Mutations in a minibinder against a Culicoides gamma-glutamylcyclotransferase family protein

The surface this binder covers is a patch of helices, loops and strand residues, where aromatic and aliphatic side chains lie among acidic groups and histidines. It belongs to a gamma-glutamylcyclotransferase family protein from Culicoides.

The target sequence, possibly one domain of the protein: MSLVRVFLYGTLKRGQPNYHWLTNPDHGYAKFICDAITVEKFPLIIASRFNIPFLLNIPGKGHQIKGEVYEIDEKMLHNLDKLEDYPSLYGREVKRVRKRDGTSEIMECVTYYLKNPPESLLKLEFLDEYLDSDEKKFKPEEYEEFTFDDLIN

The starting binder, 71 residues long, with two helices meeting the target: NEEEREKRKEEFRMVRQIYFMKSLSYLLRIHKAEKEGSEESKKEAEKLKAELAQAKADFLAYKAAYEAANQ

A model of the two together, with the target as the first chain:
Amino acid sequence: MSLVRVFLYGTLKRGQPNYHWLTNPDHGYAKFICDAITVEKFPLIIASRFNIPFLLNIPGKGHQIKGEVYEIDEKMLHNLDKLEDYPSLYGREVKRVRKRDGTSEIMECVTYYLKNPPESLLKLEFLDEYLDSDEKKFKPEEYEEFTFDDLIN
Amino acid sequence: NEEEREKRKEEFRMVRQIYFMKSLSYLLRIHKAEKEGSEESKKEAEKLKAELAQAKADFLAYKAAYEAANQ
């Protein structure tokens, strides 16, 4: 059984709406390793009224991105690929991240990013961290039918 | 029993999330194909629309079964 490290910056983080995906033993193995920040800058945006975070693979633009590193097995990676609709919606690449625990250790972690983003997304505010909040809630149950215009508003 | 009910509810939320992300993927790909405008891209867009319609039908059937079982 091989283990890989993944950097998660969105809804899968502790305290965020999809964290339960990682903690369900039917999905595979996942162990929280550390809080981390990307070595390079990337755009992180909220691309819809659904409060969905997208990381854009444009190194040098935006901010260094805060997130969490997990160690996962192949079964969990397969299930994350399903959740992220890899390789159609998201791509994944290894990115360098630095521990936020004083050691400043650099790790190479699998990181998901939105493929082929519409240019309109680059006009949105770039964030350094995703947090679900009372003002903007992740609400997938309300969006069982939506259009491209819902994505960009 | 309570544990089985919570497990089915969690599974429903996960299936819904997967459907939502898949729908998003189709919408972006359809938009890109329609913007390109070639005959091949138009055929690709129609194929993607048919696939999205099928994914929606599958999810709605799953949702109806879930709701009936929790009545």

All structures and all shifts in binding described here come from computation, and none has been checked by experiment. Each mutant is made from the template, the best binder so far, and compared with it. Mutations carry forward only when a mutant becomes the template.

What does p.Met14Ile/p.Leu24Glu do, given that Met14 rests on target Trp21 and His27, and Leu24 on target Phe54, Leu89, Phe146 and Leu151? This pair of first-helix mutations is expected to reduce affinity greatly. The mutant cannot be placed reliably on the target, so its contacts are unknown. Burying a charge among the hydrophobic neighbours of position 24 is a likely cause, although the two effects are not separated.

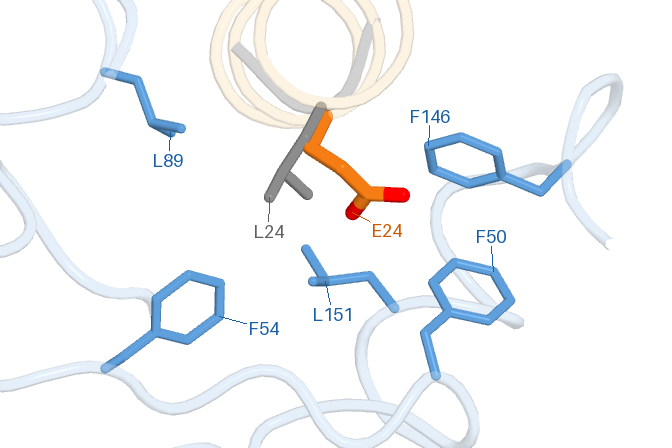
The p.Leu24Glu mutation overlaid on the template's pose, with the old side chain gray, the new one orange, and target Phe50, Phe54, Leu89, Phe146 and Leu151 blue. Only one of the repeated predictions is pictured each time, with dashes for its possible hydrogen bonds; the discussion ignores those that don't recur across predictions.

In the first helix, Phe20 meets target Phe50, Ile52, Tyr143 and Phe146, while Leu27 meets target Phe146 and Thr147. How does p.Phe20Ile/p.Leu27Ala fare? It is predicted to be harmless, with no gain, and the template stays. Ile20 contacts target Pro140 and Tyr143, and Ala27 keeps Thr147. Smaller nonpolar residues apparently provide adequate packing here.

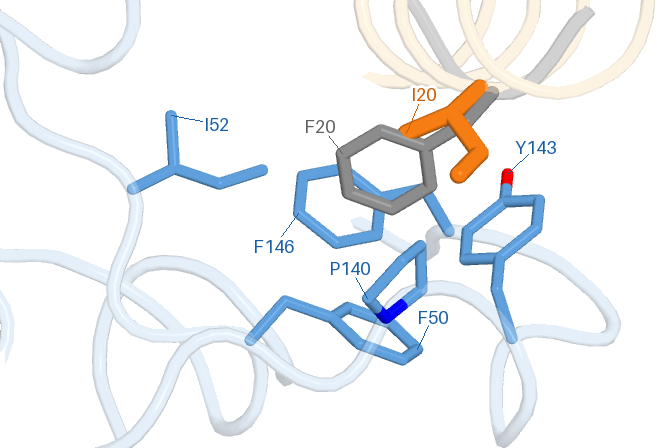
The p.Phe20Ile site with target Phe50, Ile52, Pro140, Tyr143 and Phe146.

What follows from p.Leu24Ile/p.Ala68Lys, where Leu24 sits in the target's hydrophobic cluster and Ala68, in the second helix, has no lasting partner? The mutant is expected to enhance affinity and becomes the template. Ile24 retains target Phe54, Leu89, Phe146 and Leu151, Lys68 stays unengaged, and binder Arg16 leaves target Glu141. Isoleucine's branching may fit better, but the contacts do not explain the gain or assign it to either mutation.

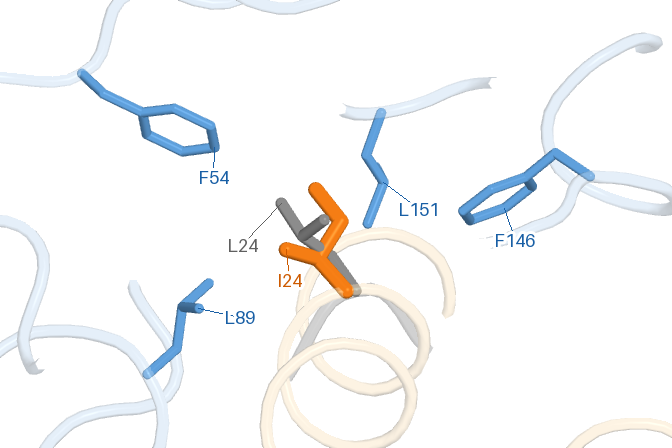
The p.Leu24Ile site among target Phe54, Leu89, Phe146 and Leu151.

Binder Lys7 now grazes target Asp26, and Leu27 lies against target Phe146, Thr147 and Leu151. What is the effect of p.Lys7Arg/p.Leu27His? Predicted affinity is about the same, so neither mutation is kept. Arg7 forms a salt bridge with Asp26, and His27 preserves leucine's contacts while hydrogen bonding to the Phe146 backbone. These polar interactions may only repay the cost of displacing water.

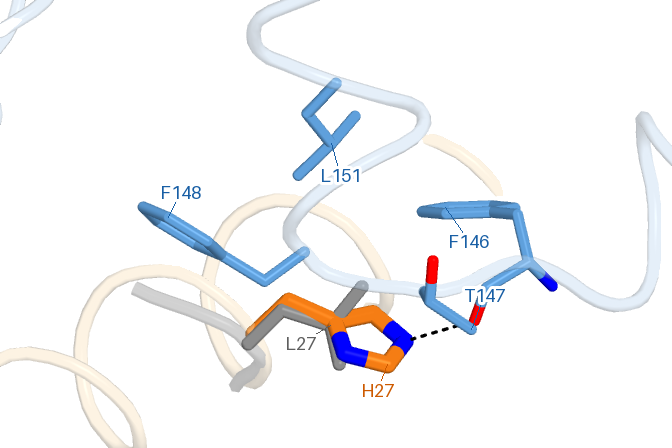
The p.Leu27His site beside target Phe146, Thr147, Phe148 and Leu151.

How does p.Lys22Phe/p.Arg29Gly compare, when Lys22 forms a salt bridge with target Asp85 and Arg29 brushes target Ser88? It is predicted to be harmful. Phe22 hardly reaches Asp85, and Gly29 has no stable contact. Losing the charge pair could be responsible, as could glycine's tendency to loosen the first helix.

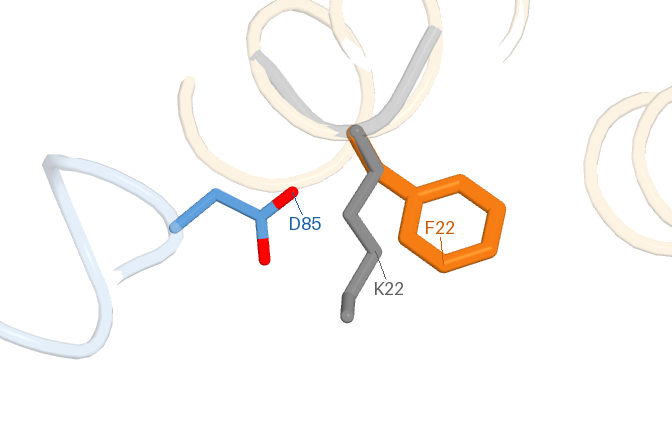
The p.Lys22Phe site next to target Asp85.

Arg16, in the binder's first helix, leans on target Pro140. What happens with p.Arg16Phe? This single mutation is expected to reduce affinity. The ring contacts target Phe138, Pro140 and Tyr143, but binder Phe59 loses target Glu144. Extra local packing may come at the second helix's expense, and arginine's charge may better suit this acidic stretch of the target.

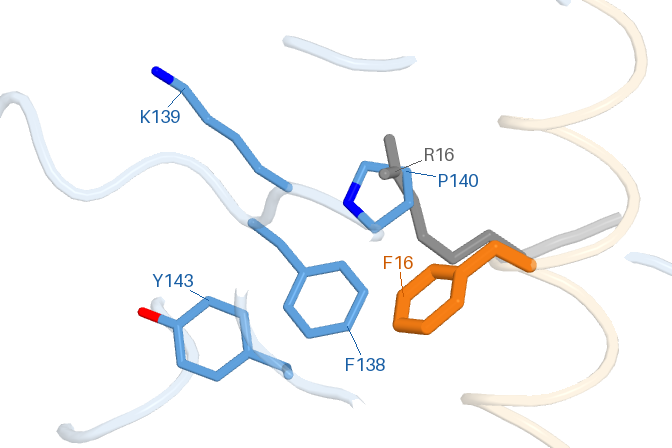
The p.Arg16Phe site with target Phe138, Lys139, Pro140 and Tyr143.

Binder Ile24 and Leu27 share target Phe146 and Leu151 among their partners. Where does p.Ile24Leu/p.Leu27Phe lead? The combination is predicted to be harmful. Leu24 keeps target Phe54, Leu89 and Leu151 but loses Phe146, while Phe27 settles on target Phe146 and Phe148, leaving Thr147 and Leu151. Either the return to leucine or the bulky ring a turn away could disturb the shared packing.

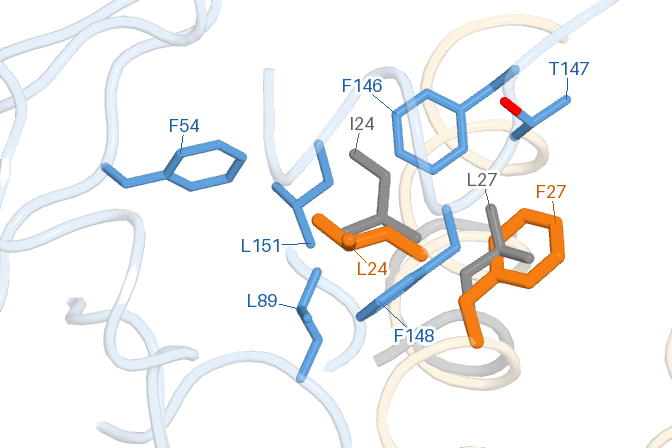
The p.Ile24Leu/p.Leu27Phe sites with target Phe54, Leu89, Phe146, Thr147, Phe148 and Leu151.

What does p.Phe20Glu do at the position facing target Phe50, Ile52, Tyr143 and Phe146? It is expected to reduce affinity sharply. Glu20 only skims Phe50 and Phe146, and binder Phe59 and Lys63 both lose target Glu144. New contacts elsewhere, including a hydrogen bond from binder Tyr19 to target Tyr143, do not compensate. A carboxylate probably suits this nonpolar patch poorly and shifts the binder.

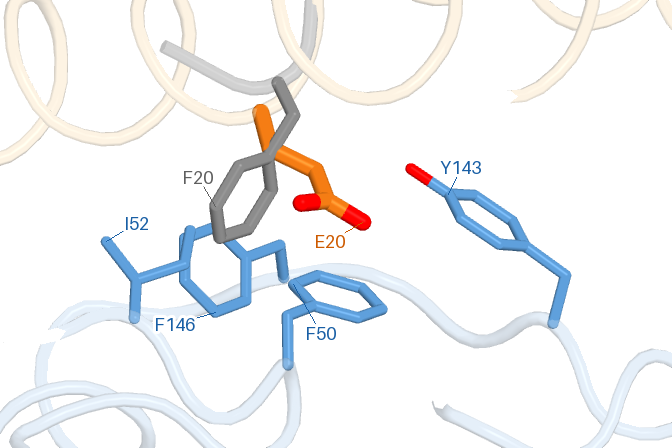
The p.Phe20Glu site among target Phe50, Ile52, Tyr143 and Phe146.

Binder Met21 touches target Leu89 and Tyr90, and binder Phe59 touches target Glu144. How does p.Met21Pro/p.Phe59Tyr turn out? The prediction is that it is harmful. Tyr59 keeps Glu144, but Pro21 makes only glancing contact with target Leu83, Asp85 and Leu89, and nearby contacts rearrange. Proline lacks the amide hydrogen that a helix needs, so distortion of the first helix is the likelier explanation.

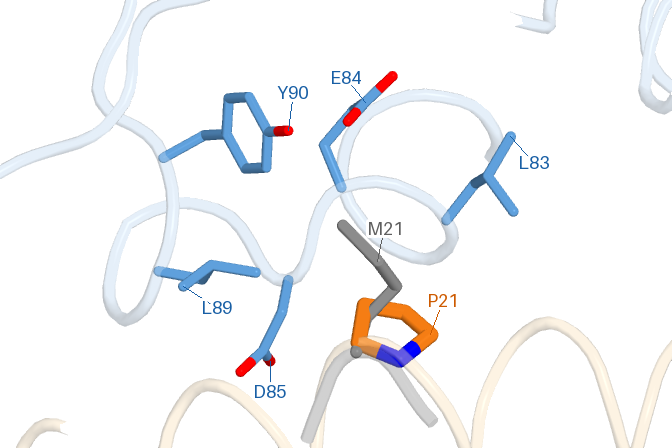
The p.Met21Pro site near target Leu83, Glu84, Asp85, Leu89 and Tyr90.

What comes of p.Ser25Asn, given that the serine hydrogen bonds to target Asp85 and rests on target Leu89? It is predicted to be neutral and is not retained. Asn25 keeps both interactions and adds packing and a hydrogen bond with target Ser88. The added bond may be offset by the cost of ordering a longer polar side chain.

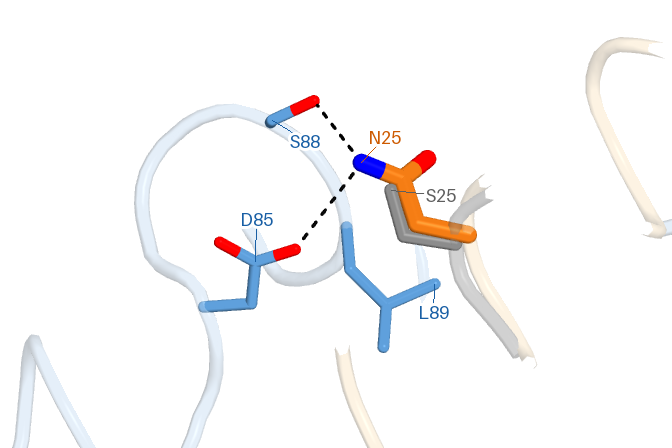
The p.Ser25Asn site with target Asp85, Ser88 and Leu89.

Binder Glu10 lightly touches target His20 and Asn24, while binder Phe20 occupies its largely aromatic patch. What is the outcome of p.Glu10Ser/p.Phe20Trp? Together they are expected to reduce affinity. Ser10 still grazes His20, Trp20 trades target Phe50 for Phe138, and the second helix repacks around target Glu144. Tryptophan may be too large for the original fit, though a contribution from Ser10 cannot be excluded.

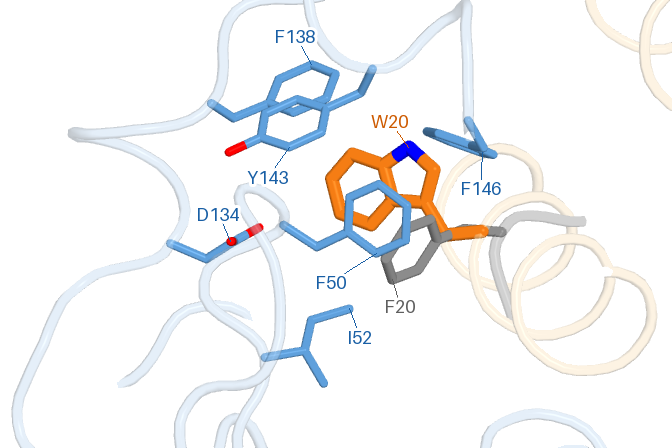
The p.Phe20Trp site with target Phe50, Ile52, Phe138, Tyr143 and Phe146.

How does p.Met14Asp affect a first-helix position lying against target His20, Trp21 and His27? It is predicted to be helpful, and this mutant becomes the template. Asp14 stays against Trp21 and hydrogen bonds to His27, while binder Met21 moves from target Leu89 to Leu83. The gain belongs to this one mutation, plausibly because a short hydrogen bond acceptor complements a site lined with histidines.

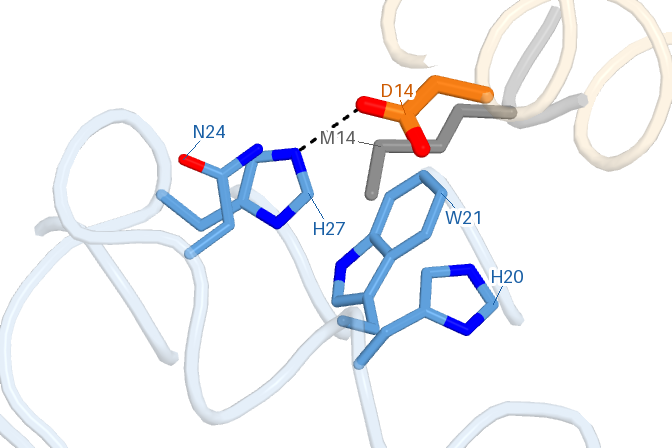
The p.Met14Asp site with target His20, Trp21, Asn24 and His27.

Binder Leu27 contacts target Phe146, Thr147 and Leu151, and its neighbour Leu28 contacts target Pro118, Phe148 and Leu151. What does p.Leu27Gln/p.Leu28Phe bring? Affinity is expected to hold steady, and the template is unchanged. Gln27 adds a hydrogen bond to the Phe148 backbone, and Phe28 also reaches target Phe54, Leu89 and Leu114. The contacts do not reveal why this broader interface brings no gain.

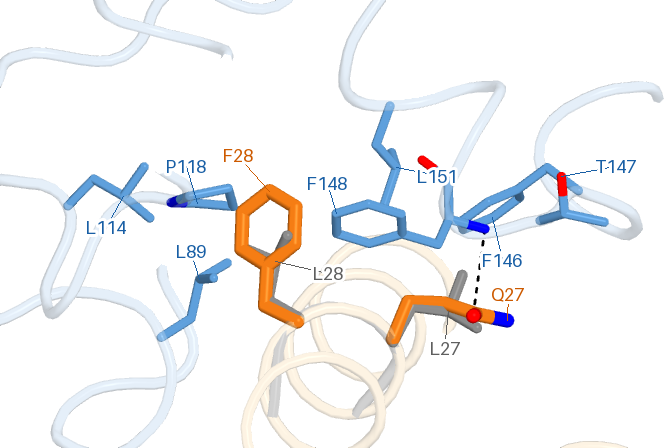
The p.Leu27Gln/p.Leu28Phe sites with target Leu89, Leu114, Pro118, Phe146, Thr147, Phe148 and Leu151.

What about p.Lys9His/p.Leu28Met, which replaces the same leucine along with a first-helix lysine that has no steady partner? It is predicted to be harmless but no better, and is set aside. His9 makes no lasting contact. Met28 keeps target Pro118 and gains Phe54 while giving up Phe148 and Leu151, which looks like an even exchange of nonpolar packing.

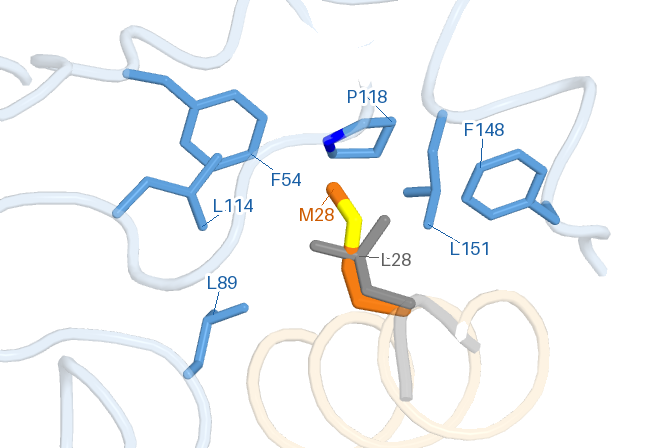
The p.Leu28Met site among target Phe54, Leu89, Leu114, Pro118, Phe148 and Leu151.

Binder Arg13 hydrogen bonds to target His20, and binder Arg16 rests on target Pro140. How does p.Arg13Met/p.Arg16Phe perform? The mutant is expected to reduce affinity. Both new side chains meet Pro140, and Phe16 also meets target Phe138, but Met13 leaves His20 and binder Phe59 and Lys63 lose packing against target Glu144. This echoes p.Arg16Phe alone, suggesting that the change at position 16 could be sufficient.

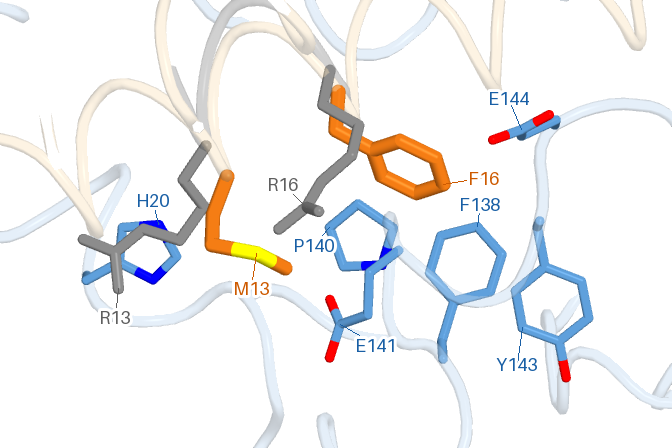
The p.Arg13Met/p.Arg16Phe sites with target His20, Phe138, Pro140, Glu141, Tyr143 and Glu144.

What results from p.Ser23Thr, at a serine lying against target Phe146? No real change in affinity is predicted, so serine stays. Thr23 holds the same contact, while binder Leu27 gains target Phe148 and binder Met21 loses target Leu83. There seems to be room for a methyl group but little reward for it.

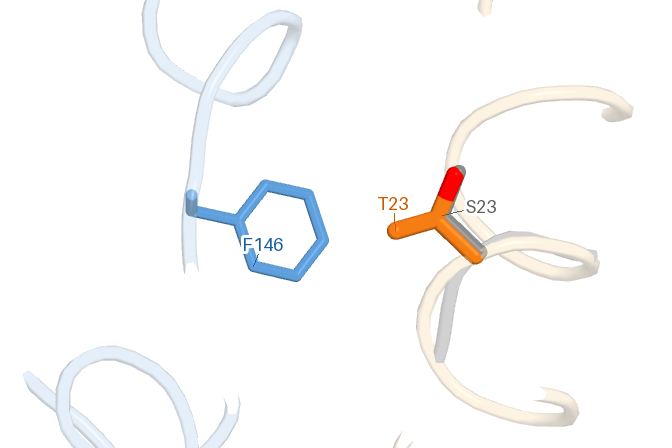
The p.Ser23Thr site against target Phe146.

Binder Leu28 still meets target Pro118, Phe148 and Leu151, whereas Leu52, in the second helix, has no regular partner. What does p.Leu28Met/p.Leu52Lys do? It is expected to enhance affinity, and both mutations enter the template. Met28 contacts target Phe54, Leu89, Pro118 and Leu151, binder Leu27 picks up Phe148, and Lys52 just reaches target Glu145. Since Met28 brought no gain alongside His9, attraction between Lys52 and the acidic target loop may contribute, alone or together with the repacking.

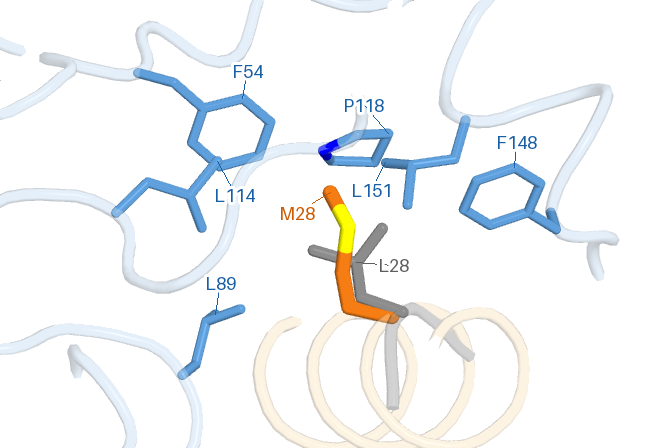
The p.Leu28Met site with target Phe54, Leu89, Leu114, Pro118, Phe148 and Leu151.

With Leu27 on target Phe146, Thr147 and Phe148, and Lys52 at the fringe of target Glu145, how does p.Leu27Phe/p.Lys52Leu fare? It is predicted to be harmful. Phe27 keeps the same partners, Leu52 has no steady contact, and binder Tyr19 and Met28 lose target Glu144 and Leu89, respectively. Removing the charge and crowding position 27 are both plausible causes.

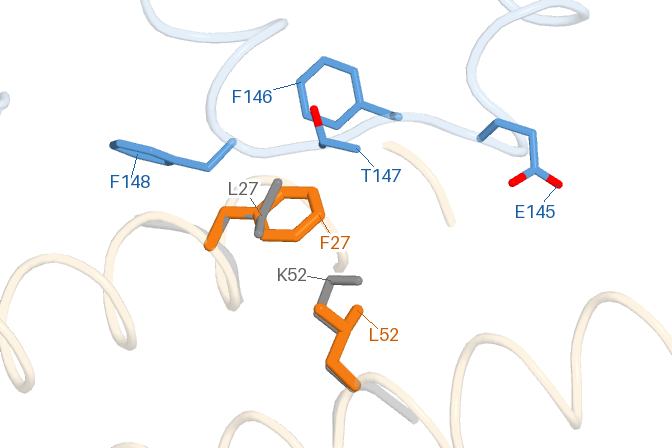
The p.Leu27Phe/p.Lys52Leu sites with target Glu145, Phe146, Thr147 and Phe148.

The best design overall carries p.Met14Asp/p.Leu24Ile/p.Leu28Met/p.Leu52Lys/p.Ala68Lys. Its interface is modelled with confidence, and the combined mutations are expected to enhance affinity greatly over the starting binder.

Its sequence: NEEEREKRKEEFRDVRQIYFMKSISYLMRIHKAEKEGSEESKKEAEKLKAEKAQAKADFLAYKAAYEKANQ

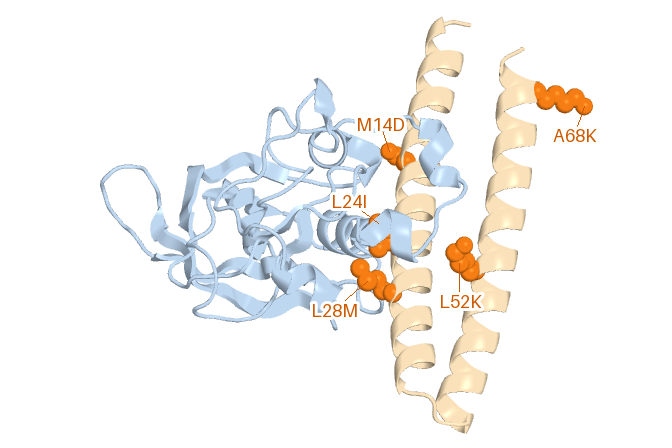
The final complex, with the target pale blue, the binder pale orange and the side chains that differ from the start as orange spheres.

Against this target, the predictions favor an unbroken first helix with a hydrophobic face. Binder Phe20 covers the patch around target Phe50, Ile52 and Tyr143, Met21 meets target Leu83 and Tyr90, and Ile24 and Met28 share target Leu89 and Leu151. Fit seems to matter more than bulk. Position 28 accepts several nonpolar residues, and position 27 tolerates small or polar ones, although both were tested only in paired mutations.

Around this core, the predictions favor complementary polar groups: Asp14 by target His27, Arg13 by target His20, and Lys22 and a hydrogen bonding residue at position 25 by target Asp85. They also favor keeping Arg16 and holding the second helix against target Glu144 and Glu145 through Phe59, Lys56, Lys63 and perhaps Lys52.

The predictions argue most strongly against a negative charge at binder position 20, and probably at 24, and they also disfavor phenylalanine at 16. On the less certain evidence of paired mutations, they discourage tryptophan at 20, phenylalanine at 27, loss of the Lys22 salt bridge, and proline or glycine within the first helix.